# Mutating a minibinder against Giardia N-alpha-acetyltransferase 30

The target was N-alpha-acetyltransferase 30 from Giardia.

Target sequence: MSVIEEHEGIVYRYYRDEADLRTVQNLFARELSEPYQIWTYRYFVEPWPTLTIFAESNEEIVGCCMANIETRSKSAKLDGVAKNPGVSHTDAASTYKRGYIGMISVIDAYKRRRIGQRLYMLVLKEMRNFGVTVISLETESDNIGALLFYESLGFRKMRLFSNYYMNGKNAYRMMKWLAPNID

Starting binder sequence: VIEELRRLKEALKNSEDGEAKEMKRALTYIIKRVEKHGDDDDDDIGARLRRLANFLMRQARRVIERVEAESQ

Structure prediction before any mutation:
């Protein structure tokens, strides 16, 4: 069963199959700074299918969050706040899992209904189940709406990349650390 | 790694196979990204591009092999 929940007439469900990727490619091609080819979507989604979640209204996809997980050496995580347990890079105890959000997008007619926030929260829950300790993403530096959205979710701007996208636009790397002790 | 991506793209240049055409488009994209950011000193950007490029090279080789086998 792929349905996770229904909220205010919106059904939230997991990625099912190739048809979902074709829908994402077609529906969001105009909205993405660099729309992906189908092979890139396959690469991104297939190892972590439960980290790709769709929002549907009347059986039509109106939003999507796509994420994956990278296993990284702790020594390679030195460009931000570096408060992780210090370890060498030689074994599994010296690694951590970083979540990466490839996209969160909702079609215009359904924006401002907190669908993007709910998609994020559902994917975050899945990431925590896989042991993710930090999440990162890139977004256009001049997209004020996206910046405010991610900041409201607890992400912080960490780095500016000049000329990051093929169209020459800059990107912020934004990150959020998932502390196991909430107190 | 750009040279290998280009060789694989050239090997698919004339195929009428639908999957081969999609792979050629993906190779075109990754070549452009690697040309722009492939030597970036940021572990995240360069590392992600290298992983995607490696995946695409592996899949391109499989597509080429299948297309060649079907032409016999």
């Amino acid at each position: 069963m792929s349905v996770i929940e229904e909220h205010e007439g919106i059904v939230y469900r997991y990625y099912r199959d190739e048809a979902d990727l074709r829908t994402v490619q077609n529906l969001f091609a105009r909205e993405l700074s660099e729309p992906y080819q189908i092979w890139t979507y396959r690469y991104f989604v297939e190892p972590w299918p439960t980290l790709t979640i769709f929002a549907e209204s009347n059986e039509e996809i109106v939003g999507c969050c796509m994420a994956n997980i990278e296993t990284r050496s702790k020594s390679a995580k030195l460009d931000g706040v570096a408060k992780n347990p210090g370890v060498s890079h030689t074994d599994a105890a010296s690694t951590y899992k970083r979540g990466y959000i490839g996209m969160i997008s909702v079609i215009d007619a359904y924006k401002r209904r907190r669908i993007g926030q709910r998609l994020y929260m559902l994917v975050l829950k899945e990431m925590r189940n896989f042991g993710v300790t930090v999440i990162s993403l890139e977004t256009e530096s001049d997209n004020i709406g996206a910046l405010l959205f991610y900041e409201s979710l607890g992400f912080r701007k960490m780095r500016l990349f000049s000329n990051y996208y093929m169209n020459g636009k800059n990107a912020y790397r934004m990150m959020k650390w998932l502390a196991p002790n909430i107190d | 790694v750009i040279e290998e991506l280009r060789r694989l793209k050239e090997a698919l240049k004339n195929s009428e196979d639908g999957e081969a055409k999609e792979m050629k488009r993906a190779l075109t994209y990754i070549i452009k990204r690697v040309e722009k950011h492939g030597d970036d000193d940021d572990d995240d950007i360069g590392a992600r591009l290298r992983r995607l490029a490696n995946f695409l090279m592996r899949q391109a080789r499989r597509v080429i092999e299948r297309v060649e086998a079907e032409s016999q």

All structures and effects on binding described here were computed, and none was tested experimentally.

## 1. Phe55 to Tyr

Phe55, in the binder's third helix, packed against target Trp39 and Tyr43. Against the starting sequence, Tyr55 likely won on binding, and this variant became the parent sequence.

The new ring kept only the Tyr43 contact, while binder Glu19 gained a salt bridge to target Arg42. A hydroxyl may suit this partly polar surface, although it made no evident hydrogen bond.

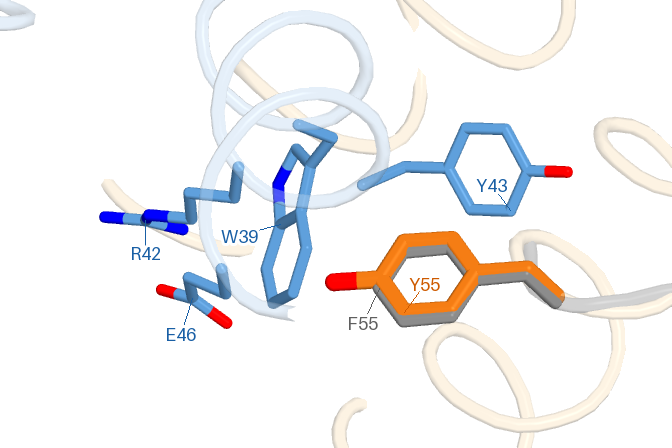
Phe55 to Tyr near target Trp39, Arg42, Tyr43 and Glu46, with the old side chain gray, the new one orange and target residues blue. In every panel, a dashed line is a polar contact in that particular model; the text follows the consensus of the predictions, so the two can differ.

## 2. Glu19 to Arg, Asp44 to Leu

Glu19, in the binder's second helix, touched target Trp39 and paired with Arg42. Asp44, in the third, formed salt bridges with target Arg72 and Arg98. With both mutations introduced, predicted affinity fell.

Arg19 only grazed Trp39, and Leu44 lay against target Arg98 and Arg173 without balancing their charge. Either loss of an acid could have been responsible.

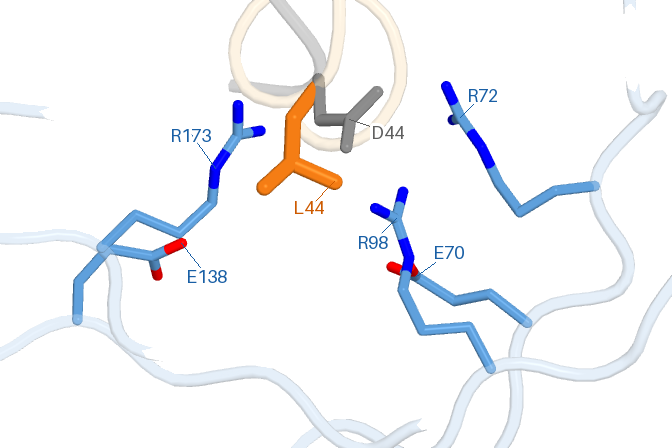
Asp44 to Leu near target Glu70, Arg72, Arg98, Glu138 and Arg173.

## 3. Ala26 to Leu, Arg33 to Trp

On the binder's second helix, Ala26 sat against target Gln37 and Trp39, while Arg33 hydrogen-bonded to the target's Tyr164 backbone and touched Met166. Modeled affinity after these mutations stood far below that of the parent sequence.

Leu26 kept the same partners, and Trp33 packed against Tyr164 and Met166 without the hydrogen bond. Neighboring contacts shifted, suggesting that the added bulk disturbed the helix's fit.

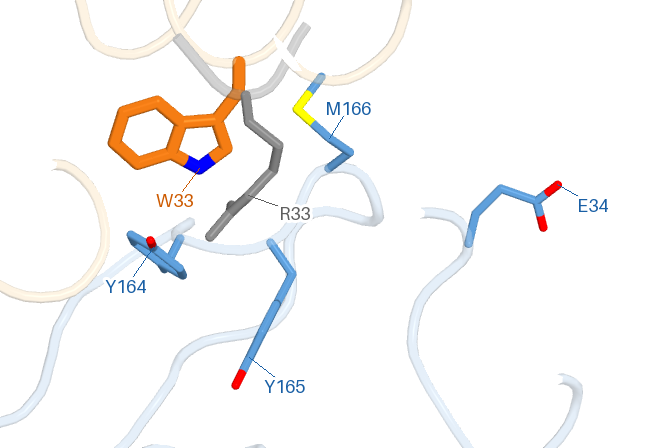
Arg33 to Trp near target Glu34, Tyr164, Tyr165 and Met166.

## 4. Lys36 to Arg

Binder Lys36, in the second helix, hydrogen-bonded to the target's Asn163 side chain and the backbone of Asn163 and Tyr165. Set against the parent sequence, this variant was indistinguishable in predicted binding and was not kept.

Arg36 preserved the backbone bonds and traded the Asn163 side chain for packing on target Met166. Either cation could apparently donate hydrogen bonds to this loop.

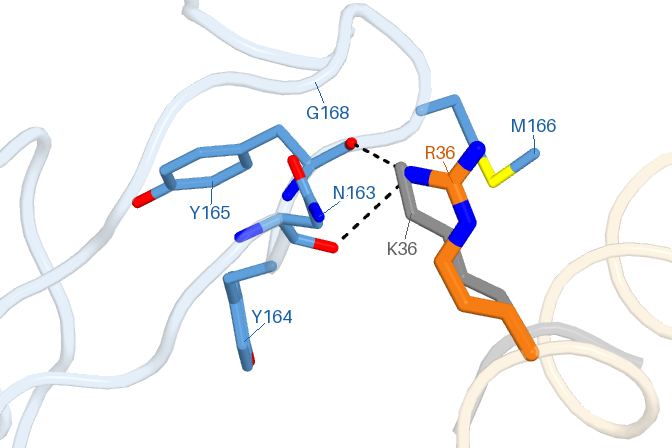
Lys36 to Arg near target Asn163, Tyr164, Tyr165, Met166 and Gly168.

## 5. Asp42 to Glu, Arg51 to Leu

Asp42, in a binder loop, brushed target Arg159, and Arg51, in the third helix, paired with target Glu70. Computed binding after these mutations was about the same, so the parent sequence stayed.

Glu42 found no steady partner, and Leu51 hardly reached target Tyr43. The lost salt bridge seemed dispensable, perhaps because binder Arg48 also paired with Glu70.

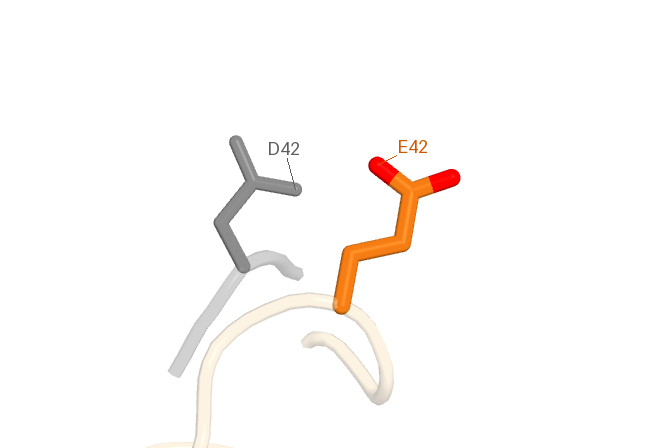
Asp42 to Glu, with no target residue close enough to be drawn.

## 6. His37 to Phe, Gln59 to Lys

Binder His37 hydrogen-bonded to the target backbone at Asn163 and Tyr164 and packed against Tyr164. Gln59, in the third helix, rested on target Trp39. Against the parent sequence, this pair likely tied on binding and was set aside.

Phe37 kept only the packing, while Lys59 stayed on Trp39 and added a salt bridge to target Glu46. That gain may have offset the lost hydrogen bonds.

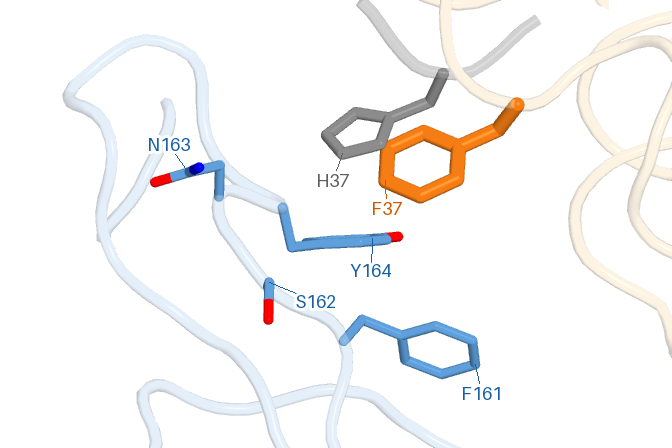
His37 to Phe near target Phe161, Ser162, Asn163 and Tyr164.

## 7. Asp43 to Glu, Tyr55 to Trp

The binder's loop residue Asp43 touched target Phe161 and paired with Arg173, and Tyr55 lay against target Tyr43. With Glu43 and Trp55 introduced, predicted affinity held steady, and neither was retained.

Glu43 switched to target Arg72, leaving Arg173 to binder Asp42. Trp55 spread across target Trp39, Arg42 and Tyr43, but binder Glu19 lost its salt bridge, so the changes may have canceled.

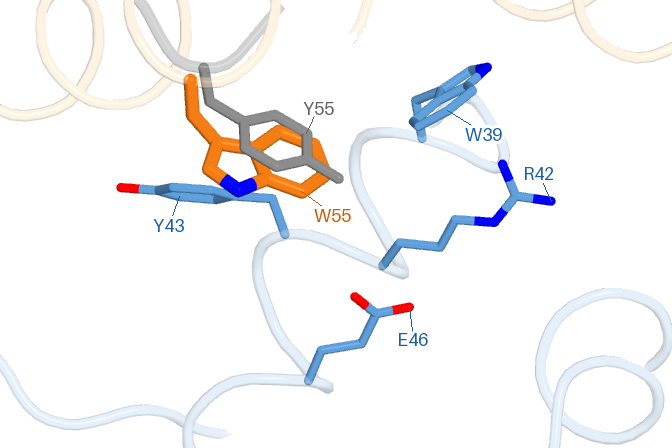
Tyr55 to Trp near target Trp39, Arg42, Tyr43 and Glu46.

## 8. Tyr29 to Trp, Gln59 to Ile

Tyr29, in the binder's second helix, packed against target Glu34 and Tyr36, and Gln59 against Trp39. Expected affinity after these mutations stood far below that of the parent sequence.

Ile59 still met Trp39, while Trp29 shifted to target Tyr36 and Gln37 and hydrogen-bonded to the Pro35 backbone. Binder Glu19, Glu22 and Arg33 all lost contacts, suggesting that the larger ring displaced their helix, though Ile59 may share the blame.

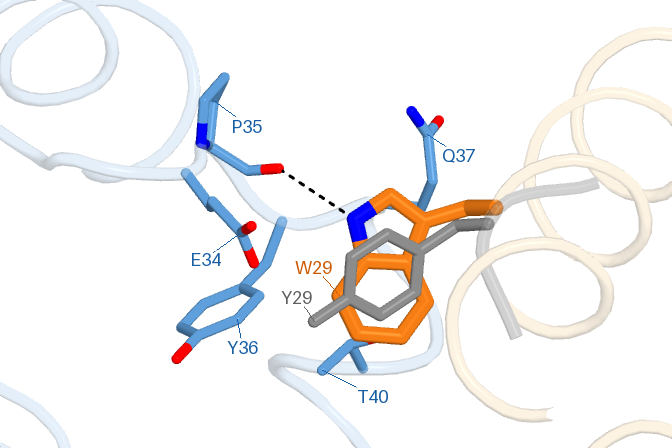
Tyr29 to Trp near target Glu34, Pro35, Tyr36, Gln37 and Thr40.

## 9. His37 to Arg, Asp44 to Glu

Binder His37 held the target's Asn163 and Tyr164, and Asp44 bridged to target Arg72 and Arg98. Compared with the parent sequence, the variant was indistinguishable in modeled binding and went no further.

Arg37 made no lasting contact. Glu44 paired with target Arg98 and Arg173 and hydrogen-bonded to Ser136, but also approached the acidic Glu70 and Glu138. Its longer reach probably brought both attraction and repulsion.

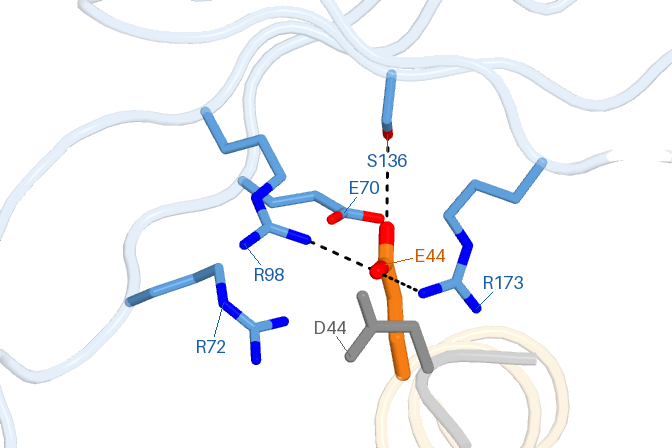
Asp44 to Glu near target Glu70, Arg72, Arg98, Ser136 and Arg173.

## 10. Tyr55 to Asn

Binder Tyr55 packed against target Tyr43. Predicted binding after the mutation to Asn was weaker.

Asn55 still reached Tyr43, but binder Glu19 lost its salt bridge and His37 a backbone hydrogen bond. Polarity alone seemed insufficient here, presumably because a small amide covers less surface than an aromatic ring.

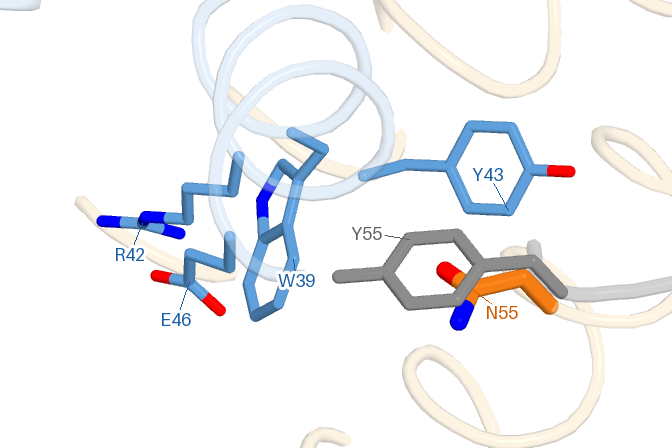
Tyr55 to Asn near target Trp39, Arg42, Tyr43 and Glu46.

## 11. Asp43 to Arg, Tyr55 to Leu

Binder Asp43 contacted target Phe161 and Arg173, and Tyr55 contacted Tyr43. Against the parent sequence, this variant likely lost on binding by a wide margin.

The model could not place the binder reliably, so no contacts could be read. A positive charge facing target arginines and the loss of the aromatic ring were both plausible causes.

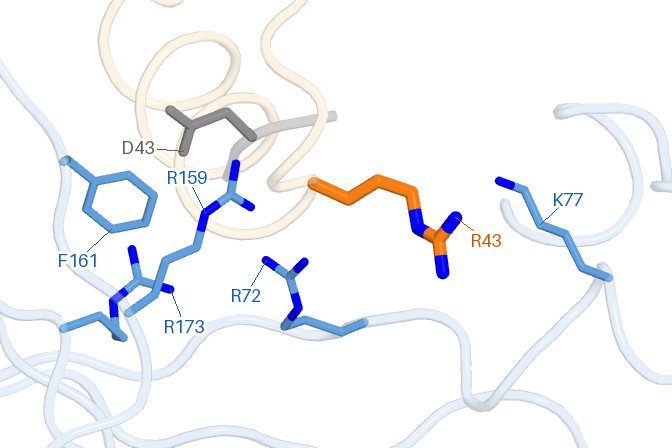
Asp43 to Arg near target Arg72, Lys77, Arg159, Phe161 and Arg173.

## 12. Asp44 to Gly, Gln59 to Glu

Binder Asp44 paired with target Arg72 and Arg98, while Gln59 lay on Trp39. With these mutations introduced, computed affinity fell.

Glu59 kept its packing, but Gly44 scarcely reached Arg72. Together with the Leu44 and Glu44 variants, this suggested a preference for an acid at 44, although none changed that position alone.

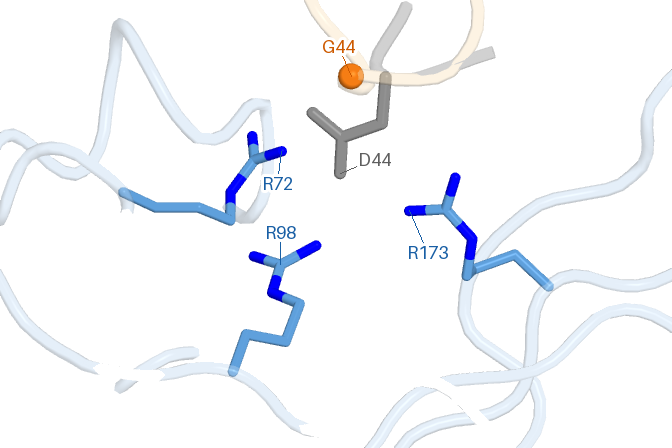
Asp44 to Gly near target Arg72, Arg98 and Arg173.

## 13. Ala26 to Phe, Arg51 to Trp

Binder Ala26 sat against target Gln37 and Trp39, and Arg51 paired with Glu70. Predicted affinity after these mutations stood below that of the parent sequence.

Phe26 additionally reached target Thr40, and Trp51 touched Glu70 without a salt bridge. Binder Glu22, Tyr29 and Lys32 lost packing contacts. Since an earlier variant had tolerated losing Arg51, crowding at 26 was a reasonable suspect.

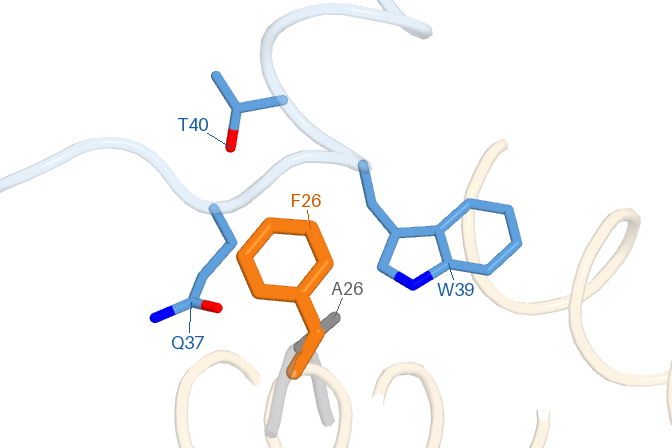
Ala26 to Phe near target Gln37, Trp39 and Thr40.

## 14. Gly18 to Arg, Arg25 to Leu

In the binder's second helix, Gly18 had no steady partner, and Arg25 packed against target Gln37. Set against the parent sequence, this variant was superior in predicted binding and replaced it.

The new contacts did not explain this: Arg18 sat near the like-charged target Arg22, and Leu25 only skimmed Gln37. However, binder Glu19 gained a salt bridge to Arg22 and a backbone hydrogen bond to target Trp39. Replacing flexible glycine may have steadied the helix.

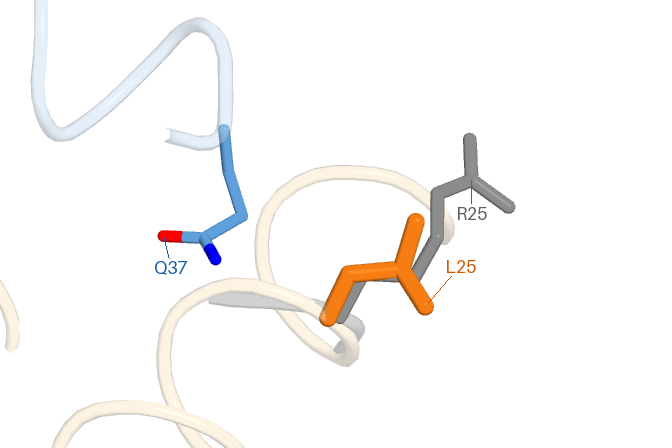
Arg25 to Leu near target Gln37.

## 15. Lys32 to Ala

Lys32, in the binder's second helix, touched target Met166. Modeled binding after the mutation was about the same, and Lys32 was retained.

Ala32 still met Met166, suggesting that the lysine's length and charge contributed little.

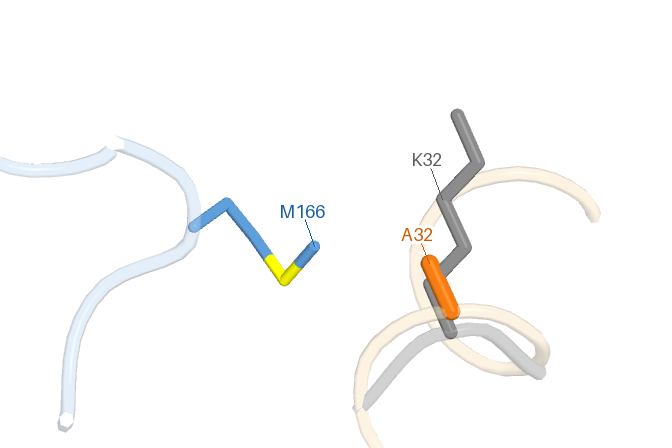
Lys32 to Ala near target Met166.

## 16. Tyr29 to Asp, Arg33 to Lys

Binder Tyr29 hydrogen-bonded to target Glu34 and packed against Glu34 and Gln37. Arg33 bonded to the target's Tyr164 backbone and touched Met166. Against the parent sequence, this pair likely won on binding and was carried forward.

Asp29 hydrogen-bonded to Gln37, Lys33 formed a salt bridge with Glu34, and binder Leu25 settled against Gln37. Smaller polar side chains may have fitted this stretch better, though neither mutation was tried alone.

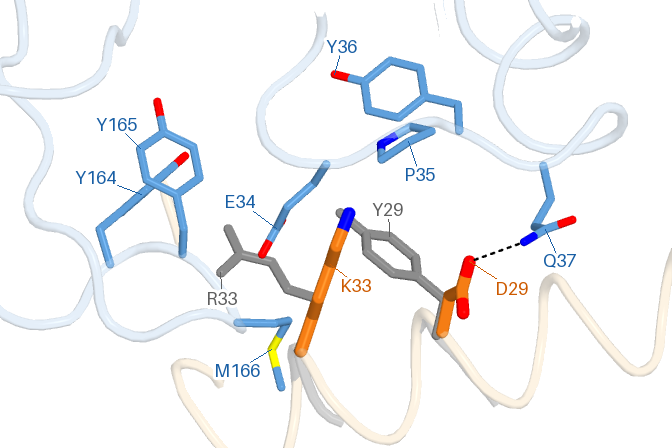
Tyr29 to Asp and Arg33 to Lys near target Glu34, Pro35, Tyr36, Gln37, Tyr164, Tyr165 and Met166.

## What the predictions favored

The best design combined Gly18 to Arg, Arg25 to Leu, Tyr29 to Asp, Arg33 to Lys and Phe55 to Tyr. Its interface was modeled confidently, and its predicted binding far exceeded that of the starting design.

Final binder sequence: VIEELRRLKEALKNSEDREAKEMKLALTDIIKKVEKHGDDDDDDIGARLRRLANYLMRQARRVIERVEAESQ

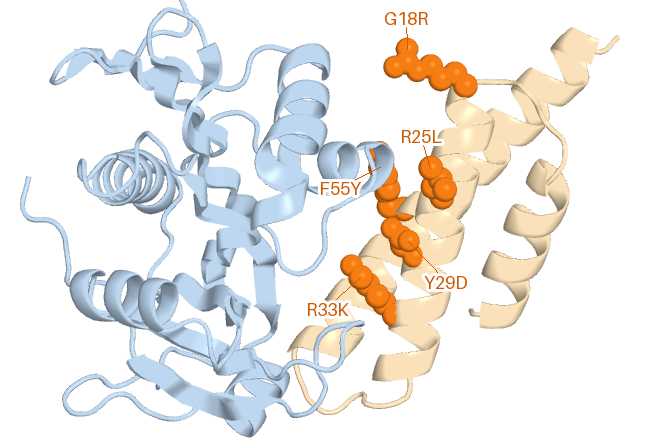
The final complex, with the target pale blue, the binder pale orange and side chains that differ from the start shown as orange spheres.

The predictions favored covering target Trp39 and Tyr43, here with binder Glu19, Met23, Leu52, Gln59, Val63 and a large aromatic at 55, preferably Tyr. Binder Ile45 packed against target Phe161 and Tyr164, and Lys or Arg at 36 supplied hydrogen bonds to that loop.

They also favored matching charges: binder acids at 19 and 22 for target Arg42 and Arg22, acids at 43 and 44 for the target's Arg72, Arg98, Arg159 and Arg173, and binder Arg48 for target Glu70 and Glu138. Beside target Gln37 and Glu34, the preferred binder combination was a small Ala26 with polar Asp29 and Lys33.

The changes to avoid, inferred mostly from paired mutations, were added bulk at binder position 26, Trp at 29 or 33, loss of the acids at 19, 43 or 44, and a nonaromatic residue at 55.